User: The target is the GST N-terminal domain-containing protein from a Solirubrobacterales bacterium: MSTKLHTCGASWLKIDAHPCWTVEKALNERGVDYEAVRGPTYPRSRRKAIEEHTNQRLLPVIETADGTWIREDSKVLIERINTGEFD
The starting antibody Fv is: VH: EVQLVQSGAEVKKPGDSLKISCKGSGYTFTSYFLGWVRQKPGKGLEWMGIIAPGTSETRYSPSSLGQVSISVDKSISTAYLQWSSLKASDTAMYYCARYAGTEESDDDGDYFPYWGQGTLVTVSS VL: QSVLTQPPSVSAAPGQKVTISCSGSNSNIGAFYVSWYQQLPETAPKLLIYENDVRSSGIPDRFSGSKSGTSATLGITGLQTGDEADYYCGTGDDSLGVYVFGTGTKVTVL

Modelled complex:
Amino acid sequence: MSTKLHTCGASWLKIDAHPCWTVEKALNERGVDYEAVRGPTYPRSRRKAIEEHTNQRLLPVIETADGTWIREDSKVLIERINTGEFD
Amino acid sequence: EVQLVQSGAEVKKPGDSLKISCKGSGYTFTSYFLGWVRQKPGKGLEWMGIIAPGTSETRYSPSSLGQVSISVDKSISTAYLQWSSLKASDTAMYYCARYAGTEESDDDGDYFPYWGQGTLVTVSS
Amino acid sequence: QSVLTQPPSVSAAPGQKVTISCSGSNSNIGAFYVSWYQQLPETAPKLLIYENDVRSSGIPDRFSGSKSGTSATLGITGLQTGDEADYYCGTGDDSLGVYVFGTGTKVTVL
């Protein structure tokens, strides 16, 4: 299984102020093998899988190859990517 | 109630400068991206660009890049669209519209659920 | 630039059905959710449908949306004179990093 990036519907908006994009950008720059997965973005109550695995509804979320679901502040998540945690 | 209230209609001449405004209320202004949409007479909707009000970072359409400037004054919850030198082809209705929320918001939809009433800009010689 | 193509106009008698197509590409409709907007004469656009097929709050169920591949469709059944408006599809486009609206379709009730 590959790493999955659960991302929002607005990921076409490639600017630094957009957490879904900045996390994807960090994965790309690190060369992580991942699959982008878009779930329902509104209303957030439709994000049942995200909520079940992370106890919250916000994106982005990384699902590791071993089935761990990770939601962090995007800057923290980018630091974890840059240390090679998801290689 | 979310509201976007735009400045009034403008009649200008080619070469004039212009700054039109869009004031947001009923929500946390810095929590959502805000876009500008142009509609020339008898034509369709054209996305011009978007701003992140918390950082002032912008993204422009290719046709708008270098032609207009999008900015905000977050202390008064207001976005702006600005020209340094208007052309007759800038005659249009201009709408602001609220877009997806940031990471700090519960609403990060990929569509425009709230629109301003529009500002008609007429540029004629 | 990247253009979502719609028929310029459609028309039908009251009570009938119209459909409006929106043709795109893998970089837009094929990659992202599609929304539909209604613009009544001399008014701002209003969101009708988001996430391909979800009606916005207060939109009657005679409005419906669907998406297949790189195309999307808006359906209006039970056509009423109050439905005379311009209709636009919209979505993100990944090739230029922009949002795009379709070319627009005028609905006329005969």
């Amino acid at each position: 299984m590959s790493t999955k990036l659960h991302t929002c519907g607005a990921s076409w908006l490639k600017i630094d102020a957009h957490p879904c994009w900045t996390v994807e950008k960090a994965l790309n720059e690190r060369g992580v093998d991942y699959e982008a997965v878009r779930g329902p973005t509104y209303p957030r109550s439709r994000r049942k899988a995200i909520e079940e695995h992370t106890n919250q509804r916000l994106l982005p979320v990384i699902e590791t190859a071993d089935g761990t679901w990770i939601r962090e502040d995007s800057k923290v998540l980018i630091e974890r990517i840059n240390t090679g945690e998801f290689d | 109630e979310v509201q976007l209230v735009q400045s009034g209609a403008e009649v200008k001449k080619p070469g004039d400068s212009l700054k039109i405004s869009c004031k947001g209320s009923g929500y946390t202004f810095t929590s959502y991206f805000l876009g500008w949409v142009r509609q020339k007479p008898g034509k369709g909707l054209e996305w011009m660009g978007i701003i992140a009000p918390g950082t002032s970072e912008t993204r422009y359409s290719p046709s708008s890049l270098g032609q207009v400037s999008i900015s905000v004054d977050k202390s008064i919850s207001t976005a702006y669209l600005q020209w340094s030198s208007l052309k007759a082809s800038d005659t249009a209705m201009y709408y602001c519209a609220r877009y997806a929320g940031t990471e700090e918001s519960d609403d990060d939809g990929d569509y425009f659920p709230y629109w301003g009433q529009g500002t008609l800009v007429t540029v004629s010689s | 630039q990247s253009v979502l193509t719609q028929p310029p106009s459609v028309s039908a008698a009251p009570g009938q059905k119209v459909t409006i197509s929106c043709s795109g590409s893998n970089s837009n409709i094929g990659a992202f959710y599609v929304s539909w907007y209604q613009q009544l004469p001399e008014t701002a656009p209003k969101l009708l449908i988001y996430e391909n097929d979800v009606r916005s709050s207060g939109i009657p169920d005679r409005f419906s949306g669907s998406k297949s591949g790189t195309s999307a469709t808006l359906g209006i059944t039970g056509l009423q004179t109050g439905d005379e408006a311009d209709y636009y599809c919209g979505t993100g486009d990944d090739s230029l990093g922009v949002y795009v609206f379709g070319t627009g379709t005028k609905v006329t009730v005969l």
Where does it sit?

Reply: All structures and outcomes here are predictions, with no binding measurements behind them. Numbering is sequential along each chain, and residues not marked heavy or light are the target's. Both chains surround an exposed loop carrying W12 and L13, while acidic antibody residues reach K14, R44, R46, R47 and R71. Each mutant is compared with the template, the best design so far.

User: What do heavy E57W and light E51M do?

Reply: Heavy E57 rests against I15 and D16 and hydrogen-bonds to the D16 and A17 backbone. Light E51 hydrogen-bonds to T41 and Y42 and pairs with R46. The mutant underperforms in silico. Tryptophan covers I15 to A17 without those bonds, and methionine finds no lasting partner. The lost polar contacts probably outweigh any relief of repulsion from D16.

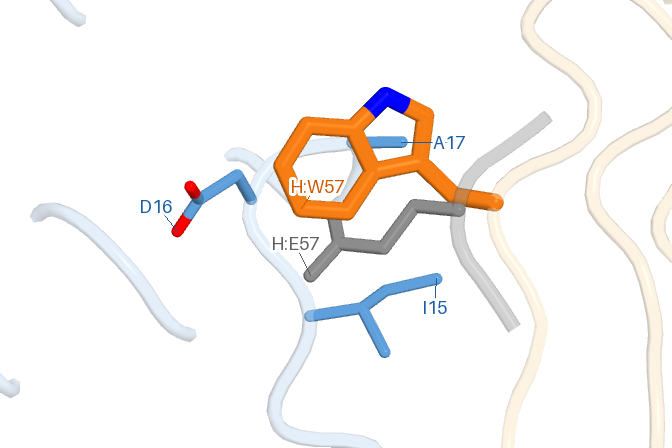
Heavy E57W beside I15, D16 and A17, with the old side chain gray, the new one orange and target residues blue. Only one of the repeated predictions is pictured each time, with dashes for its possible hydrogen bonds; only those that persist from model to model count as bonds in the text.

User: And light G92D with light D93T?

Reply: Both original CDR-L3 residues only graze W12. This pair is inferior by the score. The new aspartate bonds to the S11 and W12 backbone, but threonine holds nothing and light F32 leaves W12. A side chain at light 92 may crowd its neighbours.

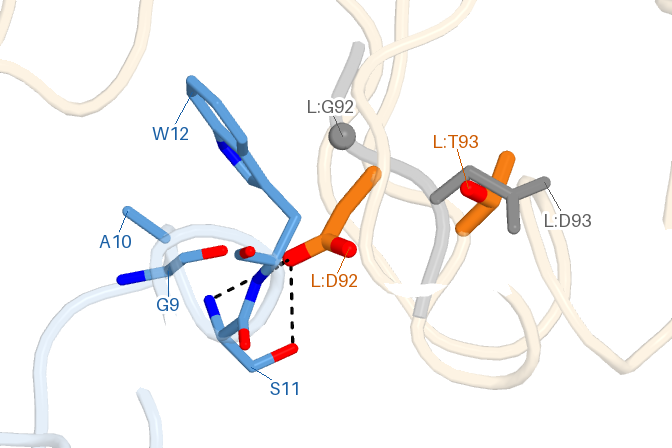
Light G92D and D93T near S11 and W12.

User: What about heavy E103T and light F32E?

Reply: Heavy E103 contacts P19, S74 and, through a salt bridge, R71. Light F32 lies against W12 and R38. The score is about level. Threonine gives up the bridge, while the new glutamate hydrogen-bonds to S11 and the W12 backbone, so loss and gain may cancel.

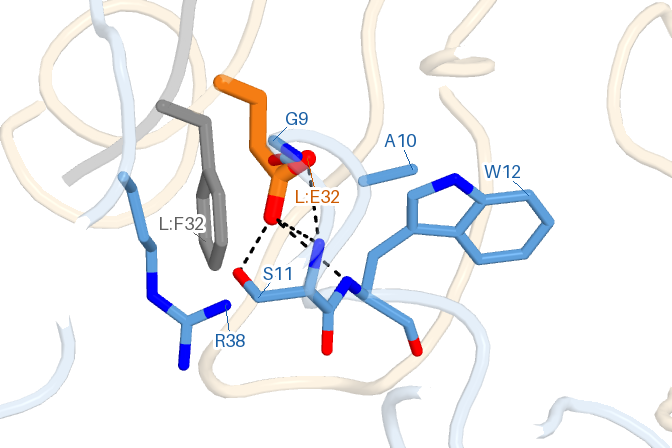
Light F32E with S11, W12 and R38.

User: Next, heavy I50L and heavy T58P?

Reply: In CDR-H2, heavy I50 leans on L13 and heavy T58 brushes I15. The mutant roughly ties with the template. Both contacts persist, suggesting that either branched hydrocarbon suits L13.

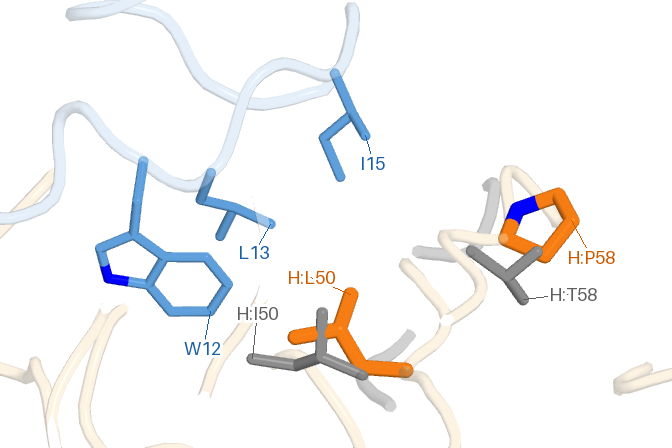
Heavy I50L and T58P near L13 and I15.

User: How do heavy F33V and heavy E57L fare?

Reply: Heavy F33 in CDR-H1 spans L13, A17 and H18, and heavy E57 bonds to the nearby backbone. Together the swaps underperform in silico. Valine reaches only L13 and leucine only A17, so reduced coverage and missing hydrogen bonds could both contribute.

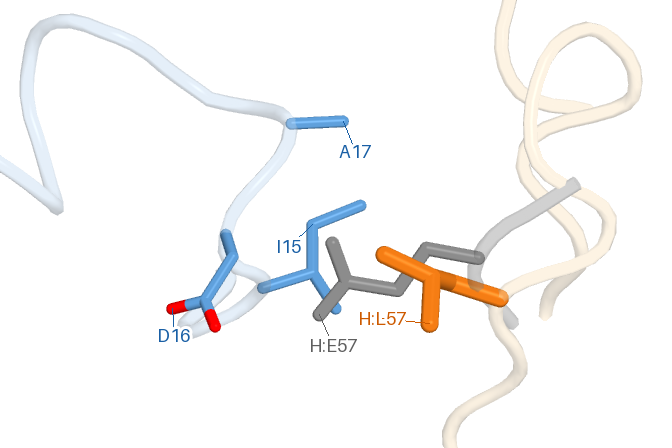
Heavy E57L beside I15, D16 and A17.

User: What happens with heavy S105R and heavy D106G?

Reply: Both CDR-H3 residues hydrogen-bond to R44 through their backbones, and heavy D106 adds a salt bridge. The score hardly moves. Arginine only skims R44, while glycine keeps its backbone bond. The bridge seems dispensable in this pose, or is offset by new packing on C8 and W12.

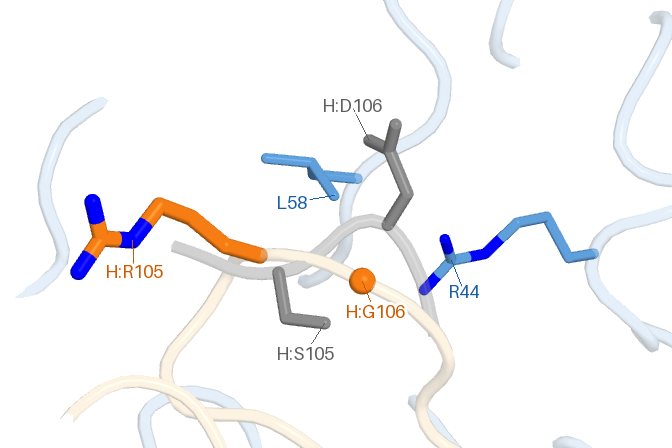
Heavy S105R and D106G near R44 and L58.

User: And heavy E57M with light G92E?

Reply: Heavy E57 holds the D16 and A17 backbone, and light G92 sits at the edge of W12. This mutant is far inferior by the score. No reliable pose emerges, so contacts cannot explain the drop or assign it to either swap.

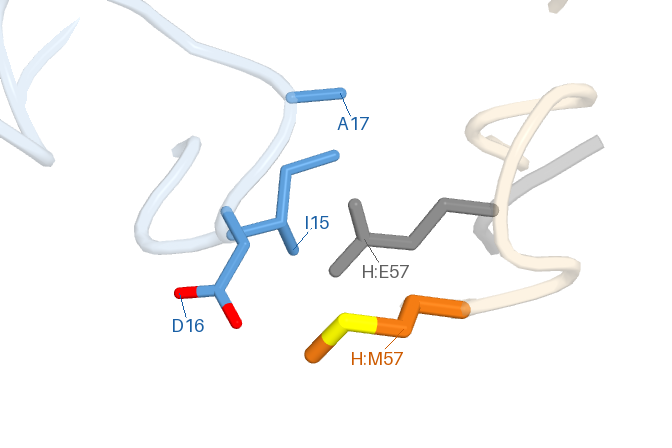
Heavy E57M with I15, D16 and A17.

User: What of heavy E57Y and light Y33Q?

Reply: Both originals hydrogen-bond to target backbone, heavy E57 at D16 and A17, light Y33 at G39. The result underperforms in silico. Tyrosine merely rests on D16 and A17, and glutamine has no stable contact. Two anchors disappear, which likely explains it.

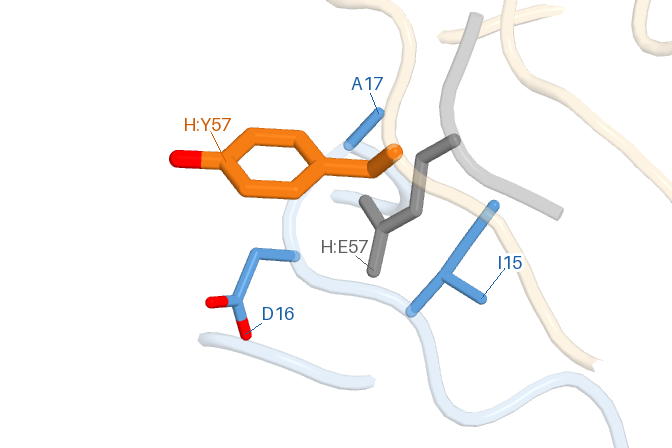
Heavy E57Y next to I15, D16 and A17.

User: How about light G92T and light D93P?

Reply: The glycine and aspartate make only glancing contact with W12. In silico, the mutant underperforms by a wide margin and has no dependable pose. Replacing flexible glycine and adding rigid proline might distort CDR-L3, though no contacts confirm that.

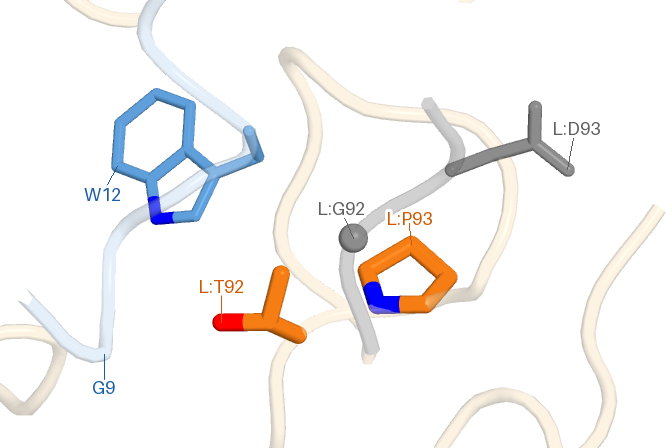
Light G92T and D93P with G9 and W12.

User: What follows from heavy S105E and heavy D107E?

Reply: Heavy S105 bonds to R44 through its backbone, and heavy D107 lies on Y42. The mutant outperforms in silico and becomes the template. The pose shifts: heavy E105 forms a backbone bond with L59, heavy E107 grazes C8, G9 and L59, and heavy D106 pairs with R57. Light Y33 settles on G39 and P40 as some Y42 packing goes. The gain may reflect the whole rearrangement.

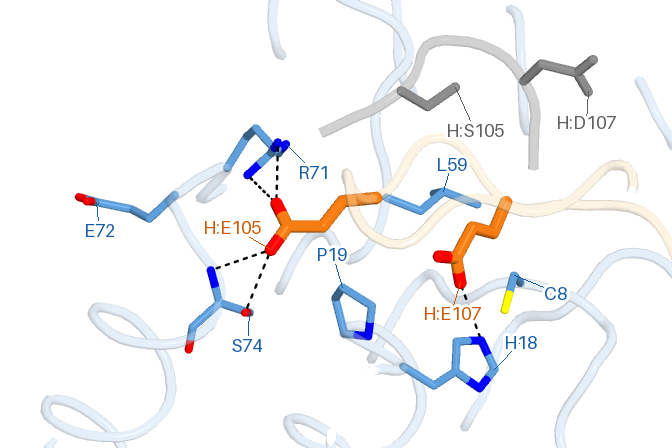
Heavy S105E and D107E near C8, L59 and R71, with the old binder laid onto the new pose.

User: Then heavy D108V and light E51Q?

Reply: Heavy D108 now forms salt bridges with R46 and R47, and light E51 with R44 and R47. By the score, the mutant is inferior. The pose moves, putting valine on L13 and glutamine against P40, Y42 and R46, and light D53 loses R44. Neutral groups apparently cannot replace acids at this arginine cluster.

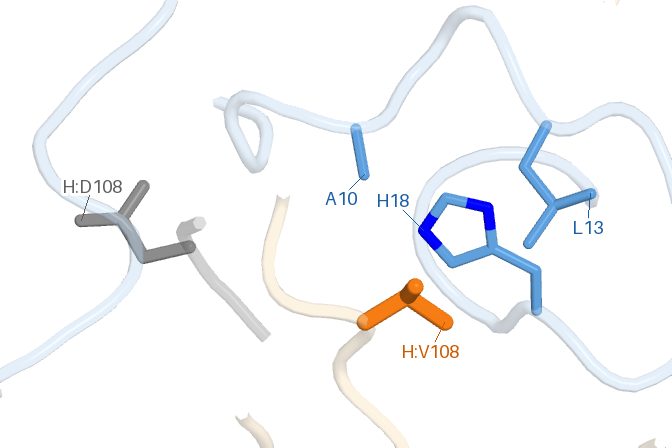
Heavy D108V near A10, L13 and H18, with the old binder laid onto the new pose.

User: What do light V54E and light Y99W give?

Reply: Light V54 in CDR-L2 just reaches R44, and light Y99 in CDR-L3 lies against W12. This mutant is superior by the score and takes over as the template. Glutamate forms a salt bridge with R44, and tryptophan keeps the W12 contact with a broader ring. Either could supply the gain.

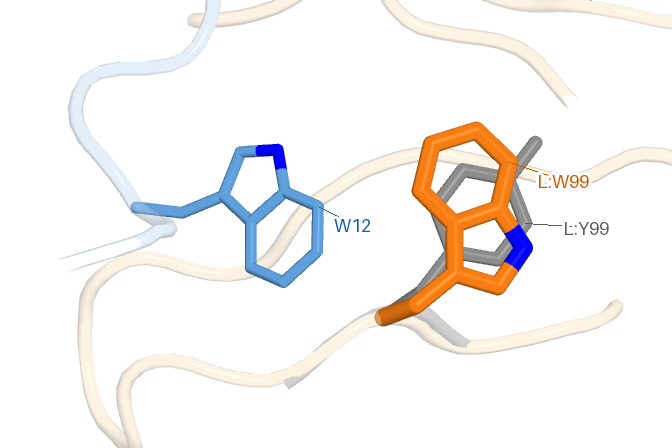
Light Y99W against W12.

User: And heavy D106P with heavy G109P?

Reply: Heavy D106 brushes C8 and L58 in this template, while heavy G109 has no regular partner. The pair underperforms in silico. Neither proline engages the target. So little contact is lost that a constrained CDR-H3 backbone is a plausible cause.

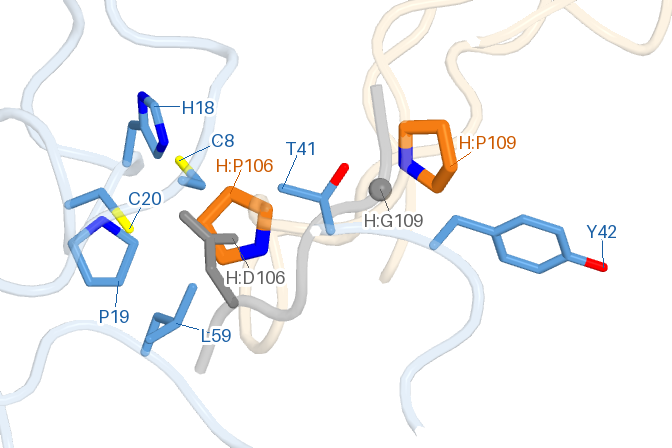
Heavy D106P and G109P with C8, H18 and L59.

User: What about heavy E103V and heavy E105S?

Reply: Heavy E103 now only skims A17 and P19, and heavy E105 skims P19, L58 and L59. The score puts this mutant as inferior. The replacements touch just as faintly, so contacts explain little. Removing two acids may weaken the predicted attraction to nearby arginines.

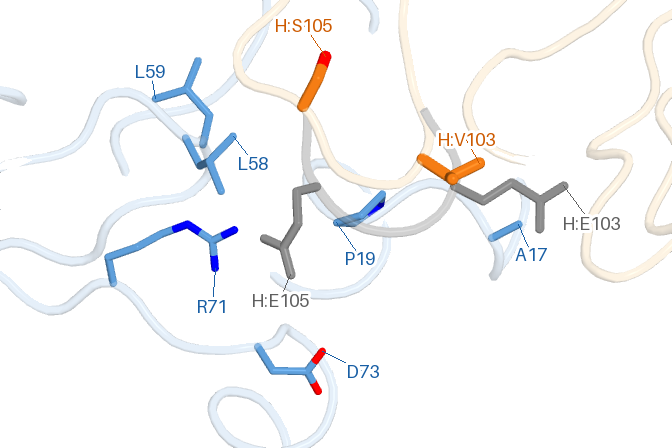
Heavy E103V and E105S near P19, L58 and R71.

User: How do heavy G101L and light G97S compare?

Reply: Heavy G101 in CDR-H3 makes no consistent contact, and light G97 grazes W12. The mutant outperforms in silico, so it is the new template. Leucine nestles against C8, A10 and H18, while serine only brushes W12 and K14. Heavy Y99 gains a hydrogen bond to W12, and heavy D106 one to the C20 backbone. Filling vacant space with leucine is the likelier cause, though neither swap appears alone.

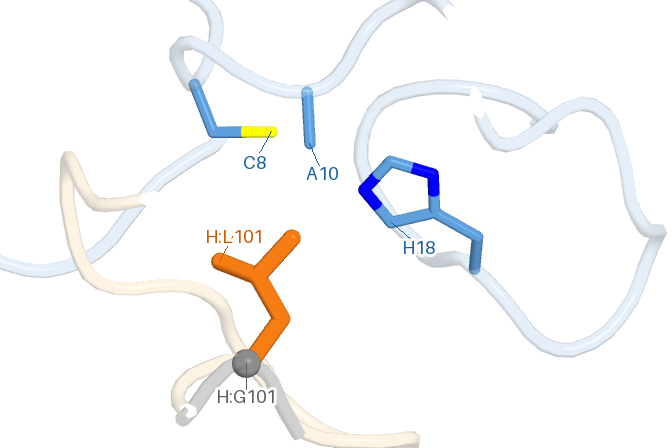
Heavy G101L among C8, A10 and H18.

User: And heavy L101K with light E54W?

Reply: Heavy L101 sits on C8, A10 and H18, and light E54 pairs with R44. The mutant underperforms heavily in silico. The pose shifts, lysine holds nothing, tryptophan just reaches Y42, and heavy E105 loses a salt bridge to R71. A positive charge probably suits the leucine's niche poorly, and the R44 pairing is gone too.

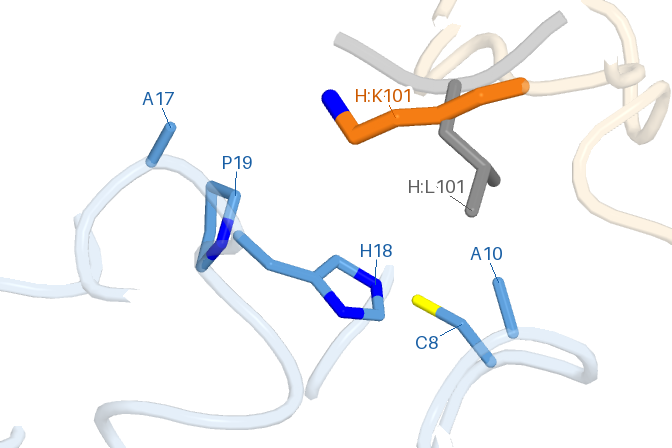
Heavy L101K with C8, A10 and H18.

User: What do heavy E103V and light F32H do?

Reply: Heavy E103 grazes A17 and P19, and light F32 covers S11 and W12. This combination is inferior by the score. Valine stays peripheral, and histidine keeps the packing while bonding to the G9 backbone. Elsewhere, heavy I50 leaves L13 and heavy D106 loses a bond to H18, which may outweigh the new bond.

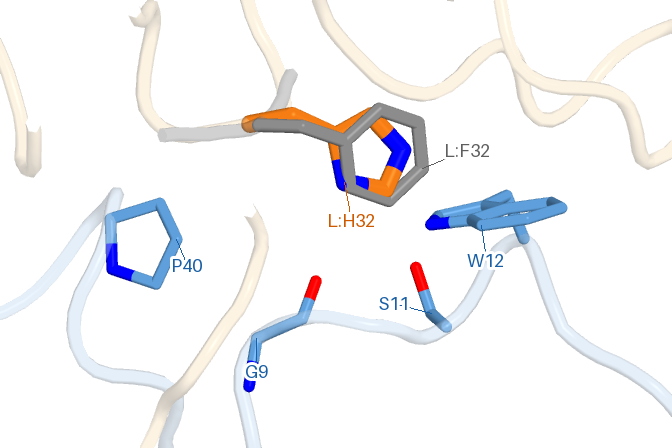
Light F32H beside G9, S11 and W12.

User: Which design is best overall?

Reply: The template carrying heavy G101L, S105E and D107E with light V54E, G97S and Y99W. It is far superior to the start by the score, and its interface is confidently predicted.
Its sequence is: VH: EVQLVQSGAEVKKPGDSLKISCKGSGYTFTSYFLGWVRQKPGKGLEWMGIIAPGTSETRYSPSSLGQVSISVDKSISTAYLQWSSLKASDTAMYYCARYALTEEEDEDGDYFPYWGQGTLVTVSS VL: QSVLTQPPSVSAAPGQKVTISCSGSNSNIGAFYVSWYQQLPETAPKLLIYENDERSSGIPDRFSGSKSGTSATLGITGLQTGDEADYYCGTGDDSLSVWVFGTGTKVTVL

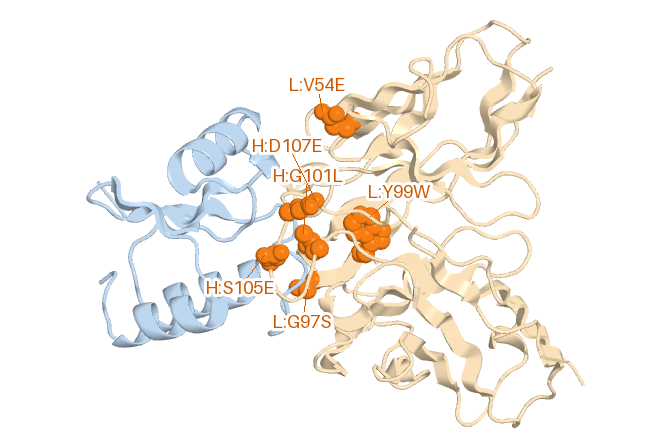
The final complex, with the target pale blue, the binder pale orange and side chains that differ from the start as orange spheres.

User: So what does this target want from a binder?

Reply: The predictions favor aromatic and hydrophobic side chains around W12 and L13: heavy F33, W47 and Y99, isoleucine or leucine at heavy 50, and light F32 and W99. Heavy L101 suits the niche by C8, A10 and H18.

They also favor acids facing the basic residues: heavy D108 and light E51, D53 and E54 at R44, R46 and R47, heavy E105 at R71, and light D94 at K14. Heavy E57, heavy D106 and light Y33 anchor the target's backbone through hydrogen bonds.

Every swap comes paired, so individual blame is uncertain. Still, the predictions argue against hydrophobic replacements for heavy E57, any of the tried departures from glycine at light 92, prolines at heavy 106 and 109, lysine at heavy 101, and neutralizing the acids that face the arginine cluster in the final pose.